Designing a minibinder for PrtN

Target, the pyocin activator protein PrtN from Neisseria: MPDSAAREKSCKNLKRKNPPQNTQRKSETKVKQMENLPTQQRLLLIYGKTHITLEQAVADWMPHINIERAKRRAKTQTLPWPVISSEDSQKSGLFVSLAAIAEWLDLREQEAQENWKKMNQ

Starting binder, 68 residues: SFRRAFRRRFGKNPEAGRELAELFRRQLRPGSRAYRSLRRALRYYRRGDYERFLRELLRVIEAQAAAQ

A model of the two together, with the target as the first chain:
């Protein structure tokens, strides 16, 4: 999930001897509090809608796939999320529910944690 | 800020706010303070009082995020 930490990643504290802990404290606290929420609620807070376009879903969650490839996989339902077509036409919009993205994220996180534990025993 | 972004996003789309409230309600214990607050928020929503609905919903979200 994309974190909403400050976008201007200034390198202010790279040239100083002092530890940079004060620059992270406030934003980390807010992020950790929101991370206590279930995934779907967090996504809903981020997007403000129940569904997003396929274009946005790919850009945010599968940026390694270009949109034309994603559209082809949507036709065969081989993306990791079901893709919803507003109509049965080539021009219809394509959408993905945040519920499906949340389920996928939770599964991927669980798999990553299990693999990390296996590799670091 | 988070509060300002929340009001902006869900003010434009109160139905998405309703969906969010239902997700929280299904996951809370019936009878808990948070559950009762969400039921109150959903009553405001049904009356079309989206301002009070979002205010109550935001309060619950912040409390749930702070719980550990």
């Amino acid at each position: 999930m994309p974190d909403s930490a400050a976008r201007e990643k200034s390198c202010k504290n790279l040239k100083r001897k002092n530890p940079p802990q004060n620059t992270q404290r406030k934003s980390e606290t807010k992020v950790k509090q929101m991370e206590n929420l279930p995934t779907q609620q967090r996504l809903l807070l981020i997007y403000g809608k129940t569904h997003i376009t396929l274009e946005q879903a790919v850009a945010d969650w599968m940026p390694h796939i270009n949109i034309e490839r994603a559209k082809r996989r949507a036709k065969t339902q081989t993306l990791p999320w079901p893709v919803i077509s507003s109509e049965d036409s080539q021009k219809s919009g394509l959408f993905v529910s945040l519920a499906a993205i949340a389920e996928w994220l939770d599964l991927r996180e669980q798999e990553a944690q299990e693999n990390w534990k296996k590799m670091n025993q | 800020s988070f509060r300002r972004a929340f009001r902006r996003r869900f003010g434009k789309n109160p139905e998405a706010g309703r969906e969010l409230a239902e997700l929280f309600r299904r996951q809370l214990r019936p009878g808990s303070r948070a559950y009762r607050s969400l039921r109150r928020a959903l009553r405001y929503y049904r009356r079309g009082d989206y301002e009070r609905f979002l205010r109550e919903l935001l309060r619950v979200i912040e409390a749930q995020a702070a719980a550990q």

The target site comprises helical residues Gln40, Gln41 and Leu44 through Tyr47, flanked by loop residues Leu37, Pro38, Gly48, Lys49 and Thr50. The binder meets it mainly through helices 1, 2 and 4. All structures and binding effects here are computed estimates that only experiments could confirm.

Each trial edits the template, the best binder so far, which is initially the starting design. Edited residues are always the binder's.

Trial 1. Problem: What follows from valine in place of Ala16 and phenylalanine in place of Leu23, both in helix 2? Solution: A large predicted loss, with no reliable pose. In the template, Ala16 rests against target Lys49, and Leu23 against target Gln40 and Gln41. Either bulkier replacement might crowd its site.

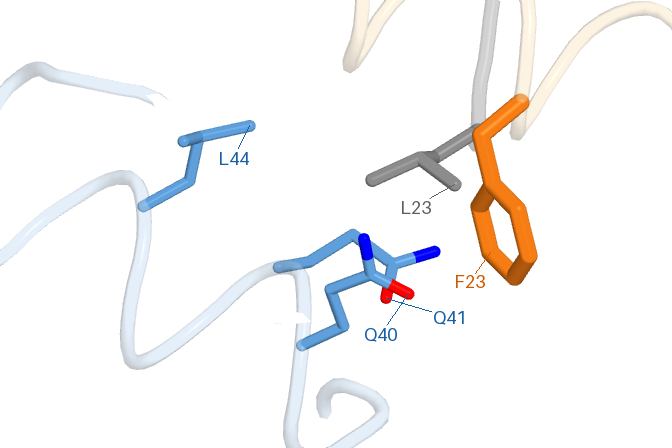
Phenylalanine in place of Leu23, overlaid near target Gln40, Gln41 and Leu44, with old side chains gray, new ones orange and target residues blue. Dashes in these pictures mark polar contacts in a single prediction; the discussion ignores those that don't recur across predictions.

Trial 2. Problem: What about glutamine in place of Leu23 and arginine in place of Ala67, near the binder's end? Solution: The variant scores far below the template and docks uncertainly. Ala67 only grazed target Asn36, so making the more engaged position 23 polar is the likelier cause.

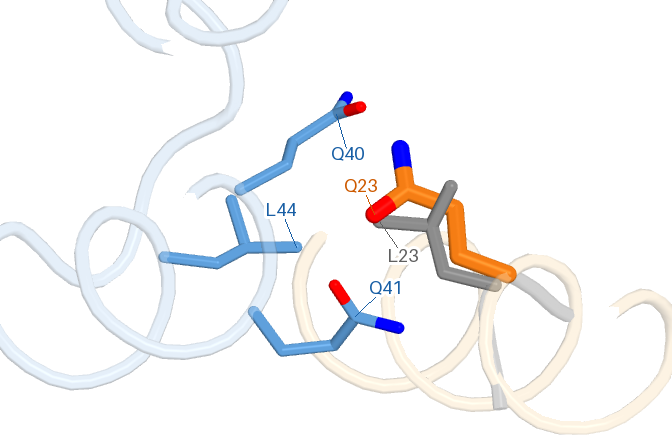
Glutamine in place of Leu23, overlaid near target Gln40, Gln41 and Leu44.

Trial 3. Problem: How does the binder fare with glutamine in place of Arg9, arginine in place of Glu19 and leucine in place of Gln64? Solution: Predicted affinity decreases sharply, and no dependable pose emerges. Arg9, in helix 1, hydrogen-bonded to the backbone of target Leu45 and Ile46; Glu19 touched target Thr50, and Gln64 brushed target Leu37. Shorter, neutral glutamine may anchor helix 1 less well.

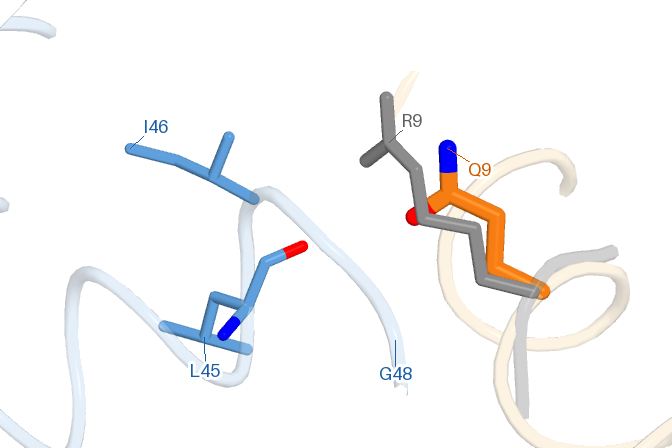
Glutamine in place of Arg9, overlaid near target Leu45, Ile46 and Gly48.

Trial 4. Problem: What if helix 1 has methionine in place of Phe6 and glutamine in place of Arg9? Solution: This is predicted to impair binding. Met6 still meets target Leu45. Gln9 keeps the backbone bond to target Leu45 and touches Gly48, but loses Ile46, plausibly weakening the anchor. Binder Phe2 also leaves target Leu45, and binder Ala65 loses its bond to target Asn36.

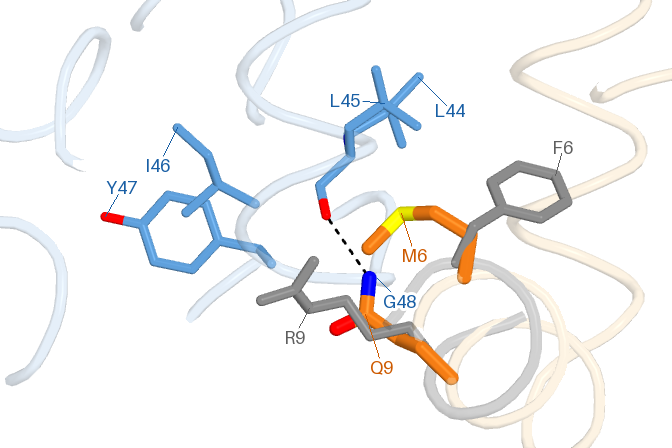
Glutamine in place of Arg9 and methionine in place of Phe6, beside target Leu44 through Gly48.

Trial 5. Problem: What comes of isoleucine in place of Arg9, valine in place of Phe10 and tyrosine in place of Ile61? Solution: The predicted loss is large and the pose unresolved. All three original residues contacted target Leu45. Isoleucine's side chain cannot hydrogen-bond, valine covers less surface and tyrosine needs more room; any could contribute.

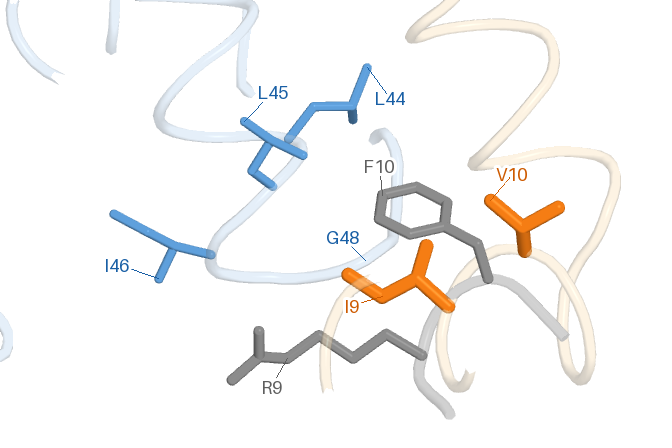
Isoleucine in place of Arg9 and valine in place of Phe10, overlaid near target Leu45, Ile46 and Gly48.

Trial 6. Problem: What happens with valine in place of Leu23 and lysine in place of Ala66? Solution: Predicted affinity decreases steeply, leaving no trustworthy pose. Ala66, in helix 4, hardly touched target Gln33. Valine is shorter than leucine and less suited to helices, so it may miss target Gln40 and Gln41.

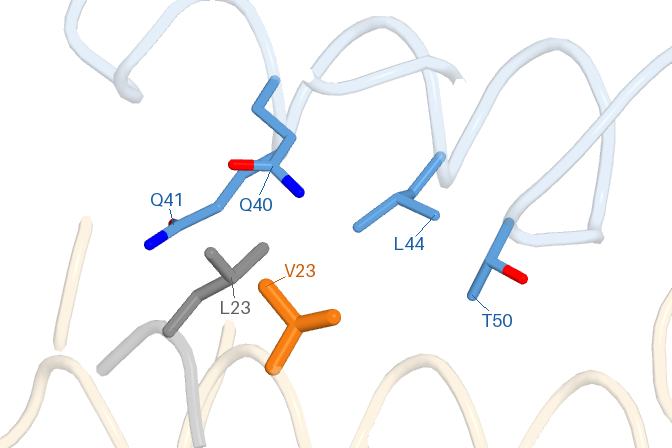
Valine in place of Leu23, beside target Gln40, Gln41 and Leu44.

Trial 7. Problem: How does the binder's end respond to asparagine in place of Gln64 and leucine in place of Ala67? Solution: The variant scores below the template. Light touches on target Leu37 and Asn36, respectively, disappear. Binder Ile61 leaves target Leu45, and binder Ala65 loses target Gln33 and Asn36. A new hydrogen bond from binder Glu19 to target Gln40 apparently cannot offset the loosened helix 4.

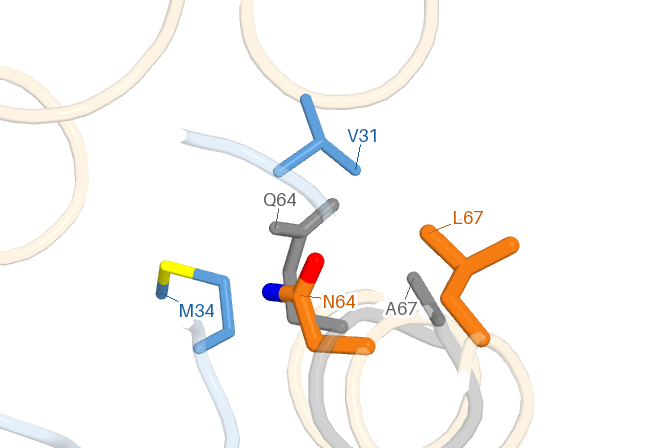
Leucine in place of Ala67 and asparagine in place of Gln64, with target Val31 and Met34.

Trial 8. Problem: What results from lysine in place of Arg9, arginine in place of Glu51 and valine in place of Ile61? Solution: A predicted gain, and all three edits enter the template. Lys9, still a long, positive hydrogen-bond donor, keeps both backbone bonds while its packing moves from target Ile46 to Gly48. Val61 retains target Leu45 and adds Met34, although binder Ala65 loses its bond to target Asn36. Position 51 makes no lasting contact either way. No single edit can be credited.

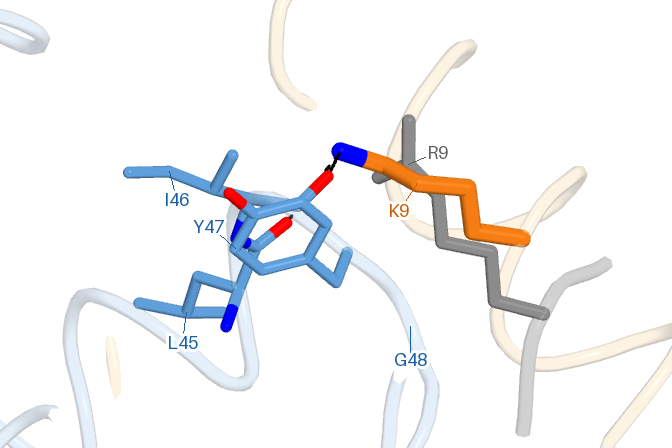
Lysine in place of Arg9, beside target Leu45 through Gly48.

Trial 9. Problem: What follows from glutamine in place of Arg3, threonine in place of Glu19 and tyrosine in place of Leu23? Solution: They are predicted to impair binding severely. The pose shifts, with Tyr23 trading target Gln40 for Leu44 and Thr19 only skimming target Gly48 through Thr50. Gln3, formerly out of contact, grazes target Lys30. Binder Lys9 loses its bond to target Leu45, perhaps because the bulky ring displaces the binder.

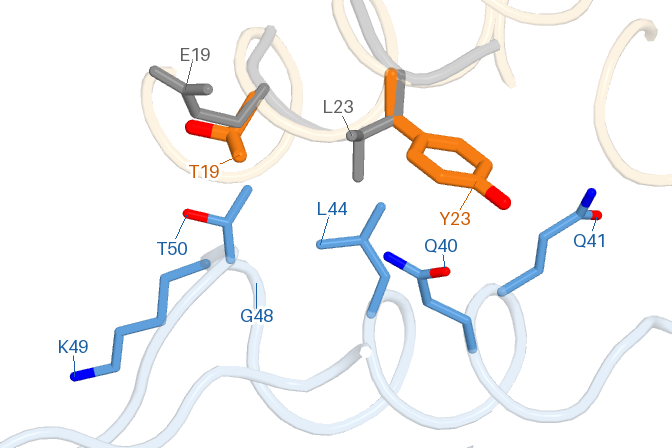
Tyrosine in place of Leu23 and threonine in place of Glu19, beside target Gln40, Gln41, Leu44 and Thr50.

Trial 10. Problem: What about leucine in place of Glu19 and leucine in place of the binder's Tyr45, in helix 3? Solution: Predicted affinity increases, and both edits are carried forward. Leu19 keeps target Thr50 and adds Leu44, a natural hydrophobic partner. This may outweigh binder Leu20 leaving target Leu45 and binder Ala65 leaving target Met34. Binder position 45 stays off the interface, though an indirect contribution is possible.

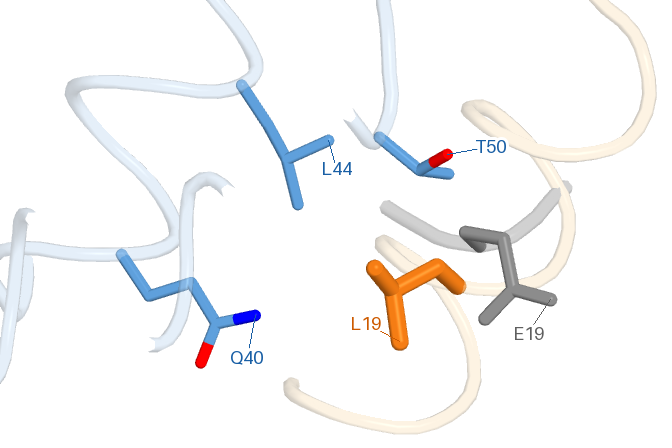
Leucine in place of Glu19, beside target Gln40, Leu44 and Thr50.

Trial 11. Problem: How does the binder fare with histidine in place of Phe2 and leucine in place of Gln27? Solution: It scores far below the template, without a credible pose. Phe2 has no stable contact by now, whereas Gln27, in helix 2, lies against target Pro38 and hydrogen-bonds to Gln41. Leucine cannot supply that bond, which may explain the result.

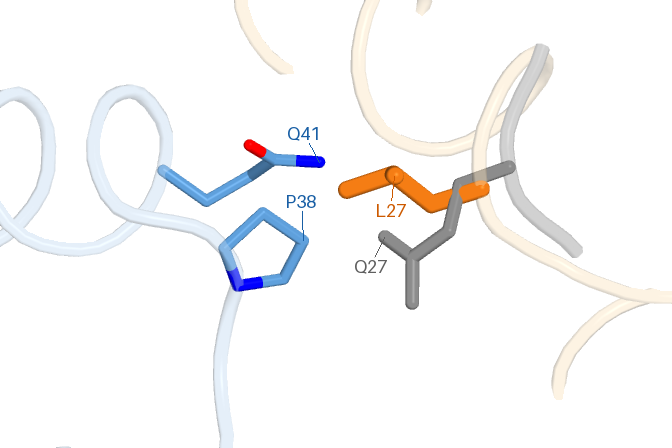
Leucine in place of Gln27, overlaid near target Pro38 and Gln41.

Trial 12. Problem: What comes of arginine in place of Lys9, tyrosine in place of Leu20 and phenylalanine in place of Gln64? Solution: A large predicted loss. In a shifted pose, Arg9 meets target Tyr47 without the backbone bonds, Tyr20 keeps target Leu44 but loses Gln41, and Phe64 leaves target Leu37. Binder Phe10, Asn13 and Ala16 lose contacts with target Gly48 and Lys49. Arginine made those backbone bonds in the starting design, so the new rings are likelier causes.

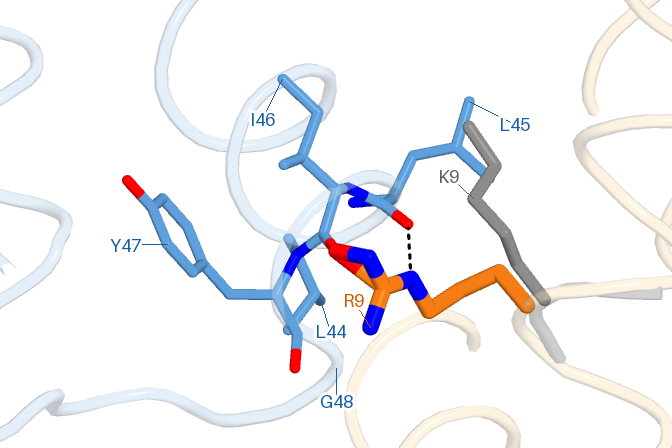
Arginine in place of Lys9, beside target Leu44 through Gly48.

Trial 13. Problem: What happens with methionine in place of Phe2, tyrosine in place of Asn13 and arginine in place of Leu20? Solution: Predicted affinity decreases greatly, and placement becomes uncertain. Phe2 was disengaged, but Asn13, in a loop, hydrogen-bonded to the backbone of target Gly48, and Leu20 nestled against target Gln41 and Leu44. Tyrosine may not fit the former site, and a charge may not suit the latter.

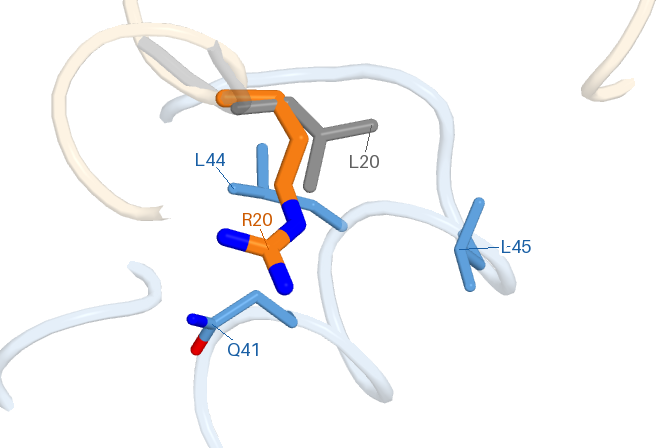
Arginine in place of Leu20, overlaid near target Gln41, Leu44 and Leu45.

Trial 14. Problem: What results from threonine in place of Phe2, lysine in place of Phe24 and valine in place of Gln27? Solution: The trio is predicted to impair binding heavily, with no convincing pose. Phe24 covered target Leu37 and Gln41, and Gln27 bonded to the latter. Losing both ring and amide probably matters more than changing the disengaged Phe2.

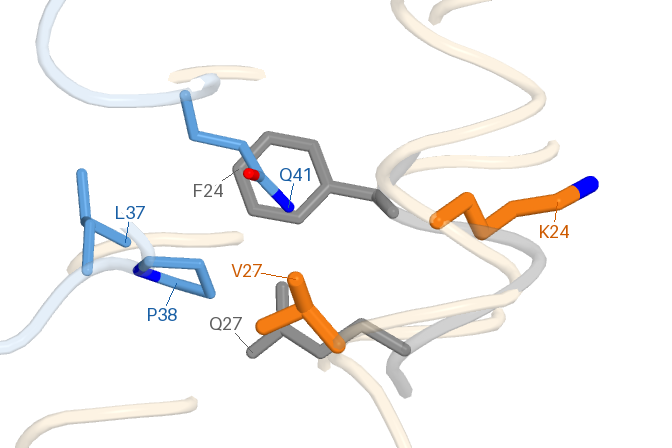
Valine in place of Gln27 and lysine in place of Phe24, overlaid near target Leu37, Pro38 and Gln41.

Trial 15. Problem: What about threonine in place of Ser1 and phenylalanine in place of Ala65? Solution: Predicted affinity is essentially unchanged, so the template stays. Neither position had a persistent contact. As the pose shifts, Thr1 remains free, while Phe65 packs against target Met34 and forms a backbone hydrogen bond to Gln33. These contacts do not explain the level result.

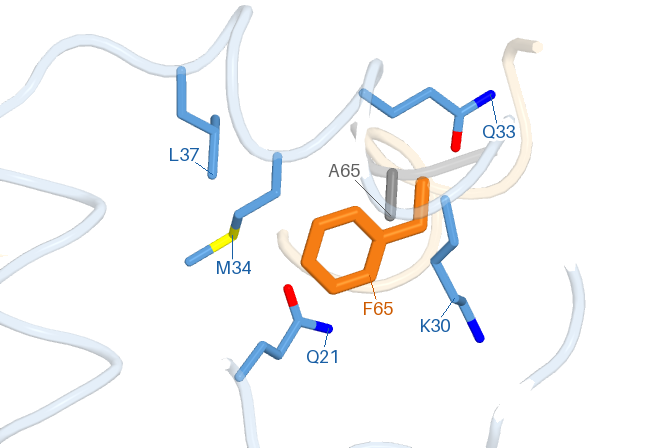
Phenylalanine in place of Ala65, beside target Gln33, Met34 and Leu37.

Trial 16. Problem: What follows from tyrosine in place of Phe2 and arginine in place of Asn13? Solution: The variant scores below the template. Tyr2 gains only a faint touch on target Leu45. Arg13 gives up the backbone bond to target Gly48 and lies against Lys49, where the two positive charges probably repel.

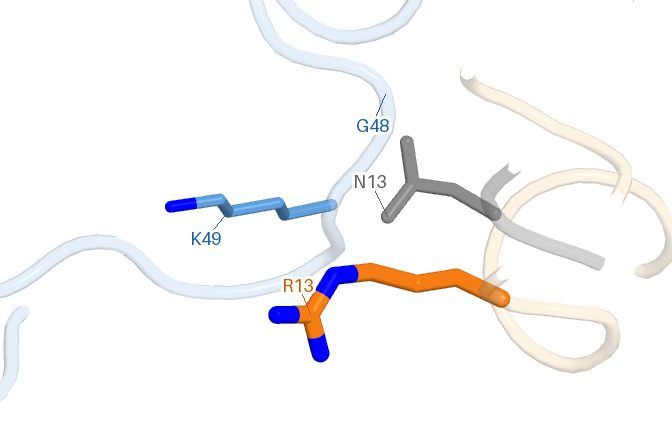
Arginine in place of Asn13, beside target Gly48 and Lys49.

Trial 17. Problem: How does the binder fare with glycine in place of Lys9, arginine in place of Leu19 and aspartate in place of Tyr50? Solution: The predicted loss is large. Gly9 loses both backbone bonds and scarcely reaches target Gly48. Arg19 retains target Leu44 and Thr50 and adds a hydrogen bond to Gln40, while binder position 50 stays out of contact. The missing anchor is a plausible cause, though glycine or aspartate could also destabilize the fold.

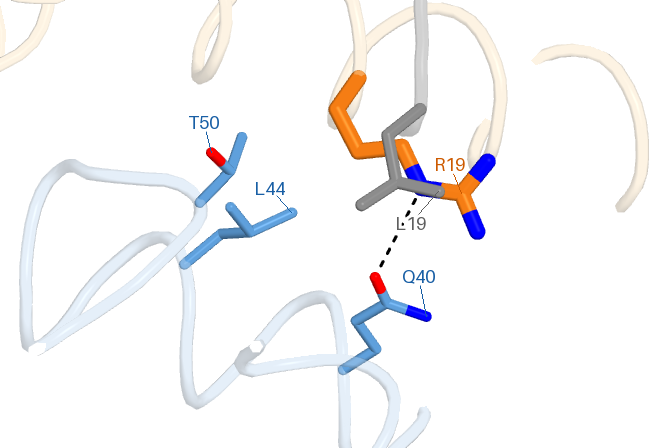
Arginine in place of Leu19, beside target Gln40, Leu44 and Thr50.

The best design comes from trial 10 and carries Lys9, Leu19, Leu45, Arg51 and Val61. It scores far above the start, with a confidently predicted interface.

Final sequence: SFRRAFRRKFGKNPEAGRLLAELFRRQLRPGSRAYRSLRRALRYLRRGDYRRFLRELLRVVEAQAAAQ

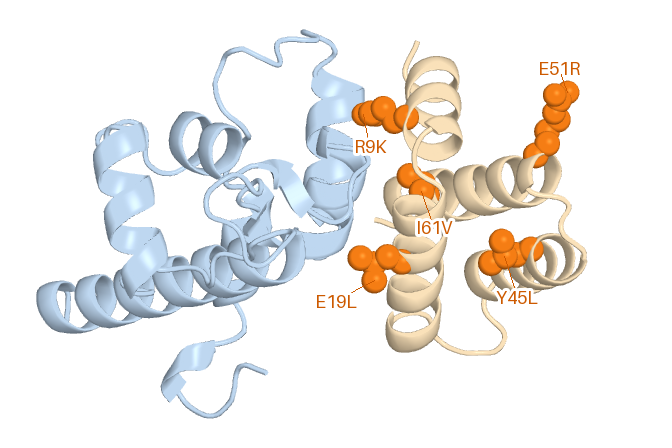
The final complex, with the target pale blue, the binder pale orange and side chains that differ from the start as orange spheres.

Because edits came in groups, preferences at individual positions are inferences. The predictions favor hydrophobic cover for target Leu45, supplied by binder Phe6, Phe10 and Val61. They also favor hydrogen bonds to the target backbone: a long, positive donor at binder position 9 for Leu45 and Ile46, and a compact amide at 13 for Gly48.

Along binder helix 2, the predictions favor leucines at 19, 20 and 23 against target Gln40, Gln41, Leu44 and Thr50. Binder Phe24 supplies a ring for target Leu37, and binder Gln27 an amide for target Gln41. They argue against shortening position 9, placing a positive charge at 13 beside target Lys49, and putting rings or polar side chains at 20 or 23.